The starting design was a helical minibinder of 84 residues, modelled against peptide-methionine (S)-S-oxide reductase from Paramecium.

Target sequence: MEQTKKILIGGGCFWKHELNMQRLIGVIHTEVGYSGGIIDHPCYKLICTGQTNHAEVVLVHYDQSILKLEDLLYSFFNQHDPTQLNRQGLDVGTQYRSCVFYYDDDDLQVIQKVLEDVKSFNNDETIHTQVAKAQNYWKAEEMHQRYLQKAGQCPDKGCEDIIMCYN

Starting design: QEFSEEEEFEEMIERNRERIKEIAKFFMKMKRRIKQLKKNGVDEEEVKEMFEELKKFGKKYPDQKKAVKLLIKEIKEIEEKSKQ

The two are predicted to dock like this:
């Protein structure tokens, strides 16, 4: 119970980040959804308008005795470009913003420390990641859950295959 | 040397932790250097250094060889484009 923690992370399409987290030793459960906006019960179509301010996020449950938050975050930041504002590559819109929404107030200091490192690793460029206390989280449609795993990409712990988010 | 099960587990966690950060740092910095090649043009000495670092990193972390190969391919494509 007290060993299990949760956090919301987003940075472009949530399919890629979910598969990345599934492979991370110490992650015990993942789910994709929407958070950070003001509309209740959002659906994917409404999120895609860019008008809800919801971000595509992964809800990650992890065992903190096995996986530390900073290492979860280093893996997360290695899978997207946090120097982009309200976009990730060709995915443009507030729903694709880099974000970390925490449930435990003690996590904020860890997140800030990791962001300092990430900025340093990116030539001191501005890191646009939104950091905030988690508020509303809405589970995405079942078709989005474990999407890349269902499409045949390996979810096994330690898998180092390149994640192919498609075309 | 004998290690308790708990001590072996703690050592594994710490080693994995150092590995994750080092890998993230390396690839983030390398991707920024690639962005600079696209923006500022190909610097042959910088590209040579990047290839040496990528090959060394792939030897240190064999499970990262697929990612290393992708970046080497991207750098070579940038070089080819610069010759037009």
């Amino acid at each position: 119970m007290e060993q299990t923690k949760k956090i919301l992370i987003g940075g472009g399409c949530f399919w890629k980040h979910e598969l990345n987290m599934q492979r991370l030793i110490g992650v015990i459960h993942t789910e994709v959804g929407y958070s950070g906006g003001i509309i209740d019960h959002p659906c994917y179509k409404l999120i895609c308008t860019g008008q809800t301010n919801h971000a595509e996020v992964v809800l990650v449950h992890y065992d903190q005795s096995i996986l530390k938050l900073e290492d979860l975050l280093y893996s997360f930041f290695n899978q997207h470009d946090p120097t982009q504002l309200n976009r990730q590559g060709l995915d443009v819109g507030t729903q694709y913003r880099s974000c970390v929404f925490y449930y435990d107030d003690d996590d904020l200091q860890v997140i800030q420390k990791v962001l300092e490192d990430v900025k340093s690793f990116n030539n001191d460029e501005t890191i646009h990641t939104q950091v905030a206390k988690a508020q509303n989280y809405w589970k995405a449609e079942e078709m989005h859950q474990r999407y890349l795993q269902k499409a045949g990409q390996c979810p096994d712990k330690g898998c180092e295959d390149i994640i192919m988010c498609y075309n | 040397q004998e290690f308790s099960e708990e001590e072996e587990f703690e050592e594994m966690i710490e080693r994995n932790r150092e590995r994750i950060k080092e890998i993230a740092k390396f690839f983030m910095k390398m991707k920024r250097r690639i962005k600079q090649l696209k923006k500022n043009g190909v610097d042959e000495e910088e590209v040579k250094e990047m290839f040496e670092e990528l090959k060394k990193f792939g030897k240190k972390y064999p499970d990262q060889k697929k990612a290393v190969k992708l970046l080497i391919k991207e750098i070579k494509e940038i070089e080819e484009k610069s010759k037009q």

Binder helix 1 lay along the target, with Ile13 on the target's loop residue Ile66 and Arg17, Ile20, Lys21 and Ala24 on the target's helical stretch from Glu70 to Asn78. Further along, binder Lys25, Met28 and Lys29 gathered around target Phe121. Binder helix 3 met the target loop from Glu160 to Ile162. All structures and changes in binding described here were computed, and none was checked by experiment.

## Step 1: Ile13 and Arg17

Changing Ile13 to Phe and Arg17 to Tyr in helix 1 gave a large predicted loss. Ile13 had rested on target Ile66, and Arg17 had formed salt bridges with target Glu70 and Asp71. The variant could not be placed reliably. Lost charge pairing or added aromatic bulk may have been responsible.

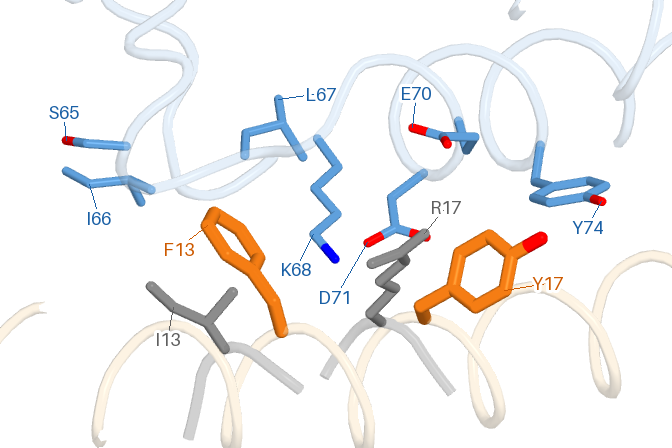
Ile13 to Phe and Arg17 to Tyr near target Ile66, Glu70 and Asp71, with old side chains gray, new ones orange and target residues blue. Only one of the repeated predictions is pictured each time, with dashes for its possible hydrogen bonds; some don't hold up in repeat predictions, and the text doesn't count them.

## Step 2: Ala24 and Ala67

Ala24 to Ile with Ala67 to Lys was predicted to be severely damaging. Ala24 had sat against target Tyr74 and Asn78, while Ala67 in helix 3 grazed target Ile162. No dependable binding mode remained, perhaps because one or both larger side chains lacked room.

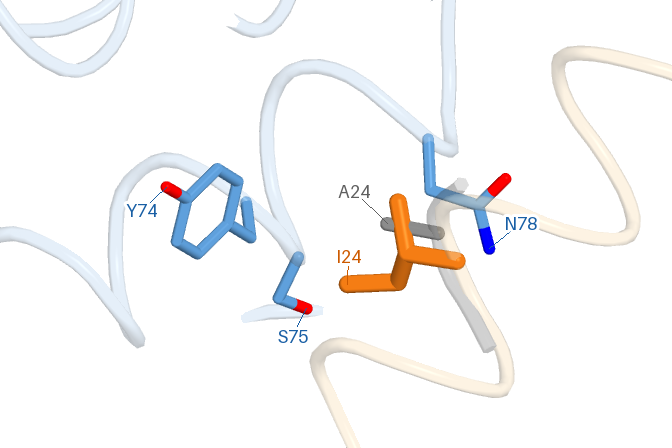
Ala24 to Ile, overlaid on the earlier pose, beside target Tyr74, Ser75 and Asn78.

## Step 3: Ile13

Ile13 to Ser was predicted to be tolerated, but was not retained. Serine gave up the packing on target Ile66, suggesting that this hydrophobic contact was dispensable in the starting design.

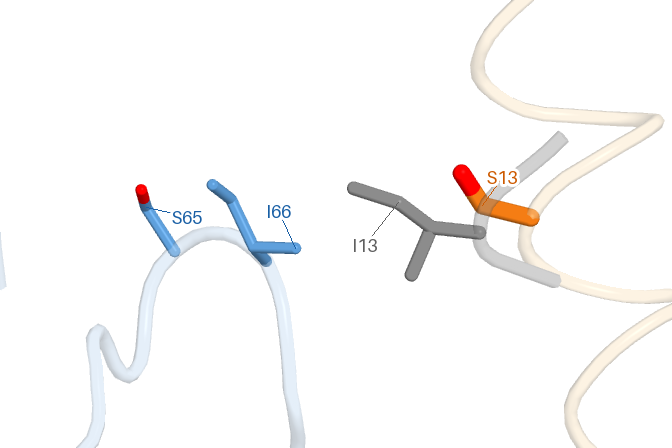
Ile13 to Ser beside target Ser65 and Ile66.

## Step 4: Lys29

A large predicted loss followed Lys29 to Asn in helix 1. Lysine had lain against target Phe121, and the binder's position became uncertain without it. Its long aliphatic stem probably covered the ring in a way that short, polar asparagine could not.

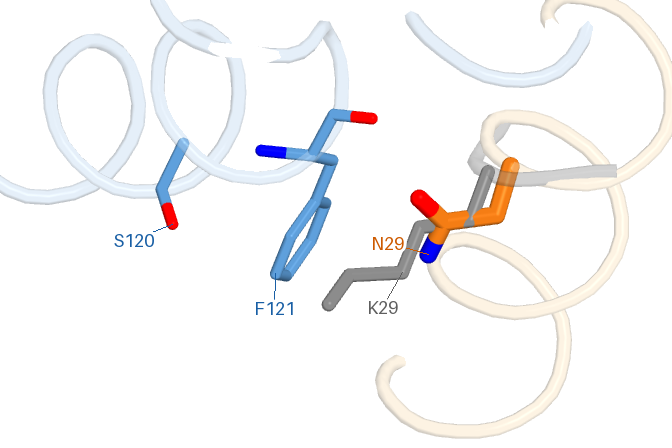
Lys29 to Asn near target Ser120 and Phe121.

## Step 5: Lys25 and Arg32

Lys25 to Asn and Arg32 to Phe, both in helix 1, produced a predicted loss. Asn25 still touched target Phe121. Phe32 leaned on target Asn123 and Glu125, but lacked arginine's salt bridges to target Asp81 and Glu125 and its hydrogen bond to Asn122. A nonpolar ring may suit this polar patch poorly, although the shorter side chain at position 25 could also have mattered.

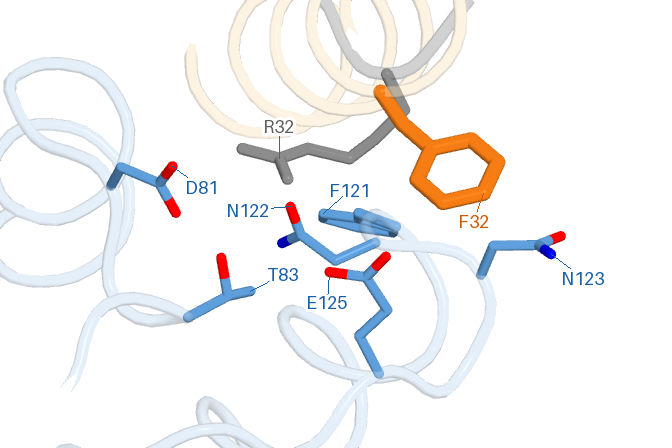
Arg32 to Phe among target Asp81, Asn122, Asn123 and Glu125.

## Step 6: Lys66 and Ala67

In helix 3, Lys66 to Ile with Ala67 to Met was predicted to be highly damaging. Lys66 had paired with target Asp161 and rested on Ile162, which binder Ala67 only brushed. The variant had no well-defined placement, possibly because of the missing salt bridge or crowding by methionine.

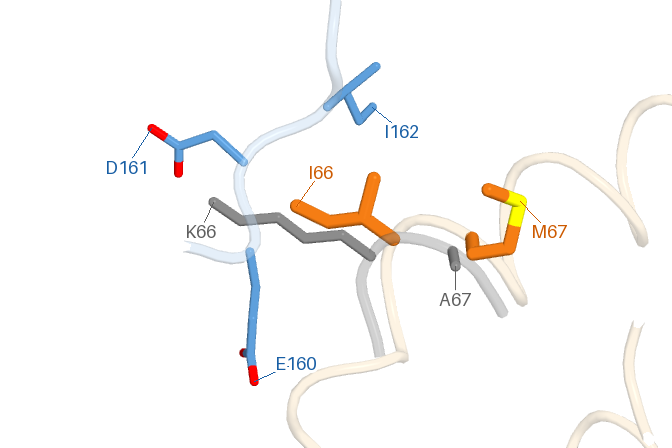
Lys66 to Ile and Ala67 to Met by target Glu160, Asp161 and Ile162.

## Step 7: Ala24

Ala24 to Gly alone caused a large predicted loss. It removed the methyl group that met target Tyr74 and Asn78, and no reliable complex emerged. Glycine may both leave a gap and destabilize the helix.

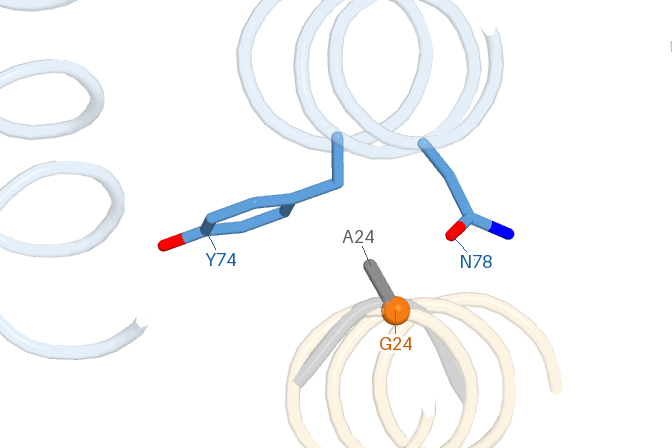
Ala24 to Gly, superimposed on the earlier pose, with target Tyr74 and Asn78.

## Step 8: Ile13 and Lys29

Combining Ile13 to Gln with Lys29 to Ala led to a large predicted loss. The original residues had touched target Ile66 and Phe121, respectively, and the variant's contacts could not be assigned. Steps 3 and 4 made the shortening of Lys29 the likelier cause, without excluding a role for glutamine.

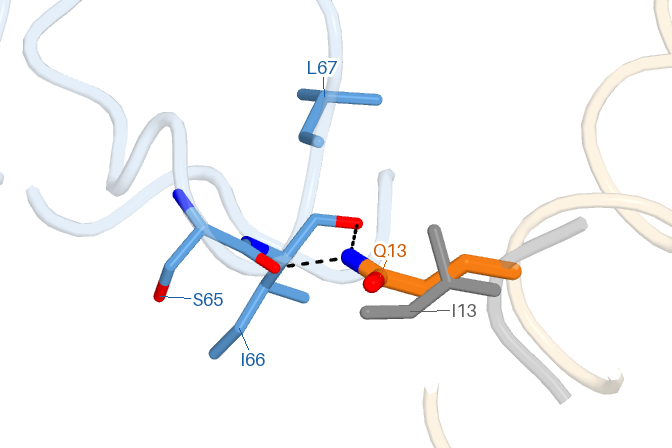
Ile13 to Gln near target Ser65, Ile66 and Leu67.

## Step 9: Ser4 and Lys21

Ser4 to Glu and Lys21 to Arg in helix 1 were together predicted to be damaging. Position 4 made no lasting target contact in either form. Arg21 stayed on target Tyr74 but lacked lysine's salt bridge to target Asp117, so preserving the charge did not preserve the pairing. Which substitution caused the loss was unresolved.

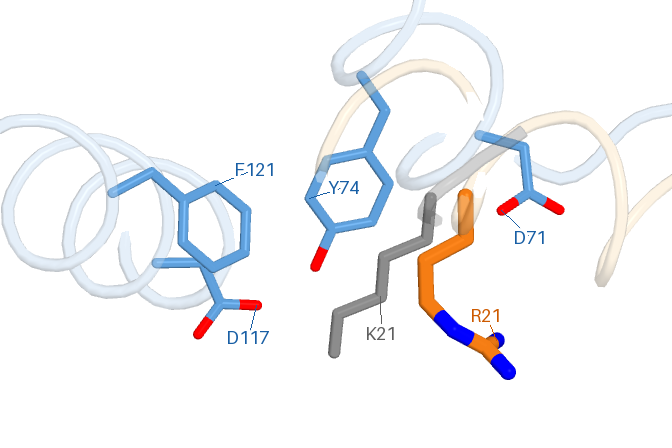
Lys21 to Arg with target Asp71, Tyr74, Asp117 and Phe121.

## Step 10: Arg19 and Ala24

Arg19 to Gln with Ala24 to Pro brought a large predicted loss, leaving no trustworthy pose. Neutral glutamine could not reproduce the salt bridge from Arg19 to target Glu160, and proline may have distorted helix 1 where it met target Tyr74 and Asn78.

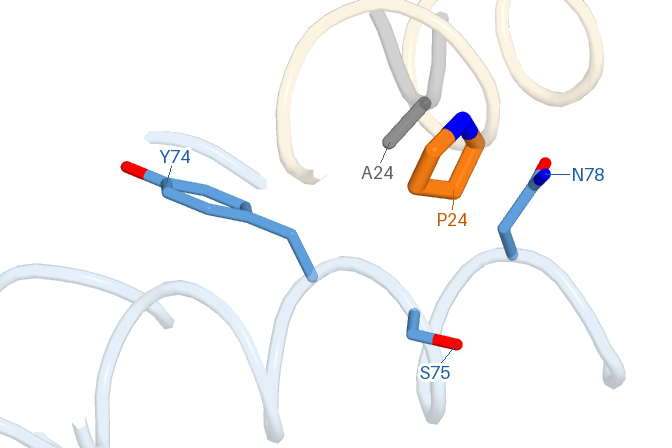
Ala24 to Pro, laid over the earlier pose, near target Tyr74, Ser75 and Asn78.

## Step 11: Ala24 and Phe27

The pair Ala24 to Ser and Phe27 to Asn was predicted to be strongly damaging. Phe27 had lightly touched target Asn78, one helical turn from the Ala24 contact with target Tyr74 and Asn78. The binder no longer adopted a clear position, perhaps because this nonpolar face had become polar.

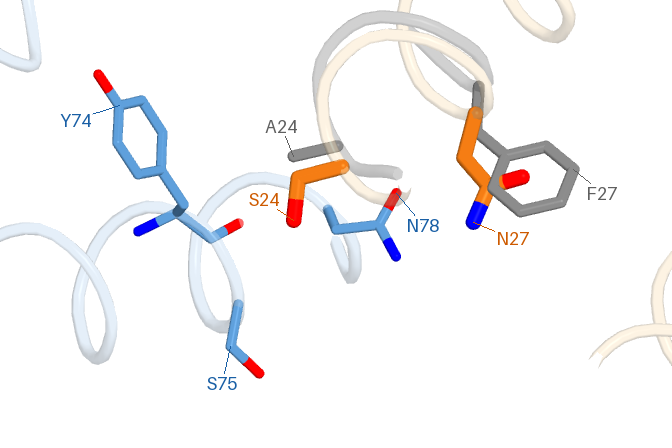
Ala24 to Ser and Phe27 to Asn beside target Tyr74, Ser75 and Asn78.

## Step 12: Gln36 and Ala67

Gln36 to Glu with Ala67 to Ser was predicted to be tolerated and was not carried forward. Position 36 in helix 1 went from no persistent contact to grazing target Asn123. Ser67, nearly as small as alanine, kept the light touch on target Ile162.

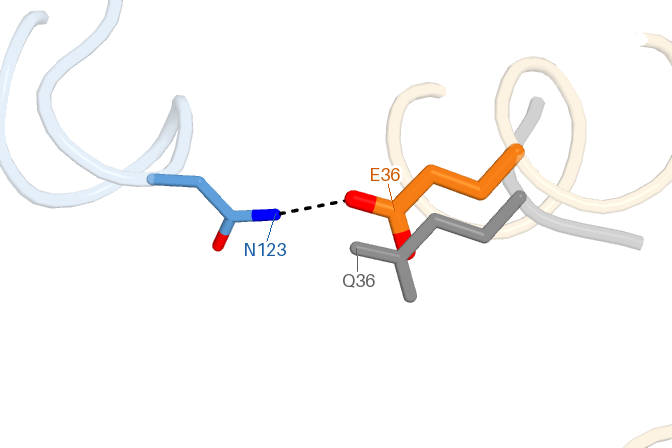
Gln36 to Glu near target Asn123.

## Step 13: Phe9 and Arg32

Phe9 to Ile with Arg32 to Glu gave neither a predicted gain nor a loss, so the starting design remained the baseline. Position 9 in helix 1 stayed off the interface. Glu32 lost arginine's salt bridges and sat near the like charge of target Glu125, while packing against target Asn122 and Asn123. Binder Lys35 gained a hydrogen bond to target Thr83, as in step 5. The Arg32 salt bridges thus appeared nonessential.

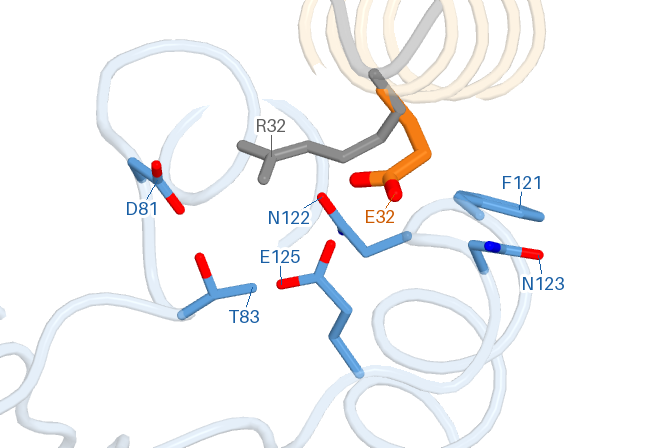
Arg32 to Glu among target Asp81, Asn122, Asn123 and Glu125.

## Step 14: Asn16 and Gln36

Asn16 to Tyr with Gln36 to Ser, both in helix 1, yielded a predicted gain and became the baseline. Asn16 had made no stable contact, whereas tyrosine reached target Ile25, packing against it and hydrogen bonding to its backbone. Position 36 had no steady partner before or after, so tyrosine was the more plausible contributor, though it was not tested alone.

Elsewhere, binder Lys21 switched its salt bridge from target Asp117 to Glu70, binder Lys35 hydrogen bonded to target Thr83, and binder Met28 lost contact with target Val118.

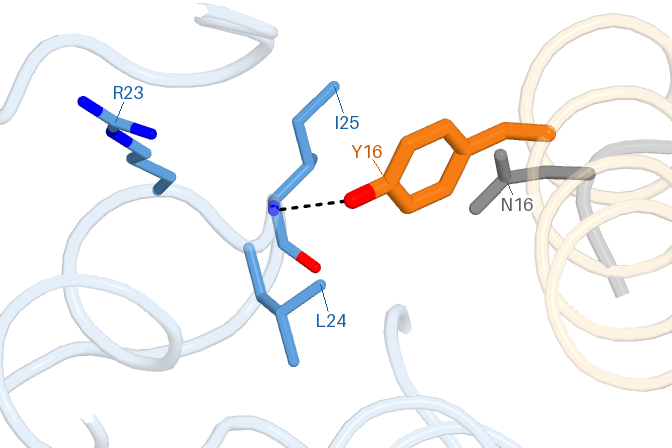
Asn16 to Tyr beside target Arg23, Leu24 and Ile25.

## Step 15: Ile13

Ile13 to Leu was predicted to be advantageous and joined the baseline. Both side chains rested on target Ile66. However, binder Arg17 gained a hydrogen bond to that residue's backbone, and binder Lys21 replaced Arg17 in the salt bridge with target Asp71. Leucine's different branching may have let the helix settle more favorably against the loop.

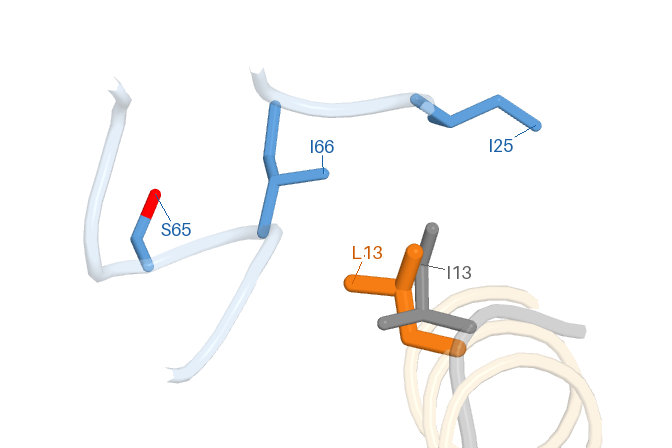
Ile13 to Leu with target Ile25, Ser65 and Ile66.

## Step 16: Met28 and Arg32

Met28 to Ile with Arg32 to His in helix 1 gave a predicted gain, and both were kept. Isoleucine preserved methionine's contacts with target Phe77, Asn78 and Phe121. In this baseline, Arg32 only rested on target Asn122. Histidine kept that contact, hydrogen bonded to the Asn122 backbone and also reached target Asn123. Either this closer fit or the less flexible isoleucine could have helped.

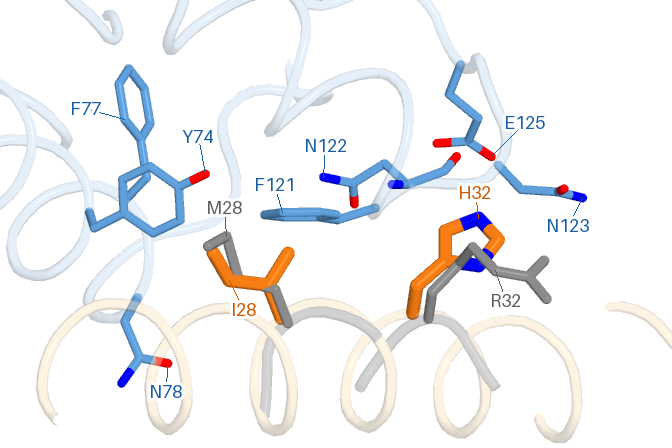
Met28 to Ile and Arg32 to His near target Phe77, Asn78, Phe121, Asn122 and Asn123.

## The resulting design

The best design carried Ile13 to Leu, Asn16 to Tyr, Met28 to Ile, Arg32 to His and Gln36 to Ser. It showed a large predicted gain over the start, with a confidently modelled interface.

Final sequence: QEFSEEEEFEEMLERYRERIKEIAKFFIKMKHRIKSLKKNGVDEEEVKEMFEELKKFGKKYPDQKKAVKLLIKEIKEIEEKSKQ

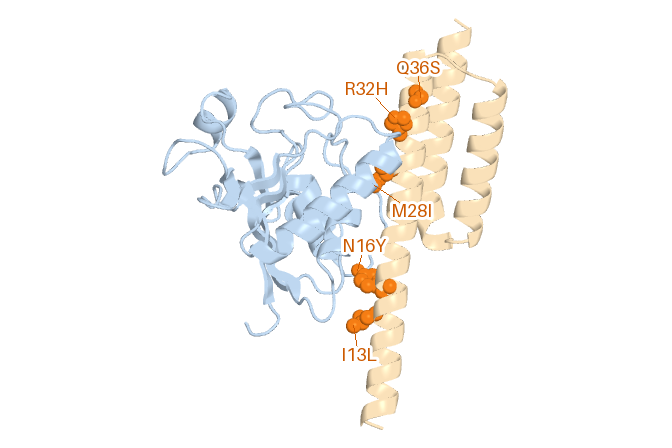
The whole final complex, with the target pale blue, the binder pale orange and side chains that differ from the start as orange spheres.

## What the predictions favored

The predictions favored a binder whose first helix carried most of the interface. At its center, they preferred alanine at position 24 against target Tyr74 and Asn78, a hydrophobic residue at 28 against target Phe77 and Phe121, and lysine's long side chain at 29 on Phe121. On either side, they favored packing combined with hydrogen bonds to the target backbone: binder Leu13 and Arg17 at target Ile66, Tyr16 at target Ile25, and His32, introduced with Ile28, at target Asn122.

Positive side chains at binder positions 19, 21 and 35 complemented the target's acidic residues, while Lys66 and Leu70 of helix 3 covered target Ile162.

The clearest things to avoid were glycine at binder position 24 and asparagine at 29, each a large predicted loss alone. Every other variant at those positions fared similarly. Aromatic residues at 13 and 17, bulky residues at 67, and removal of the positive charge at 17, 19 or 66 also accompanied large predicted losses, though only in paired substitutions.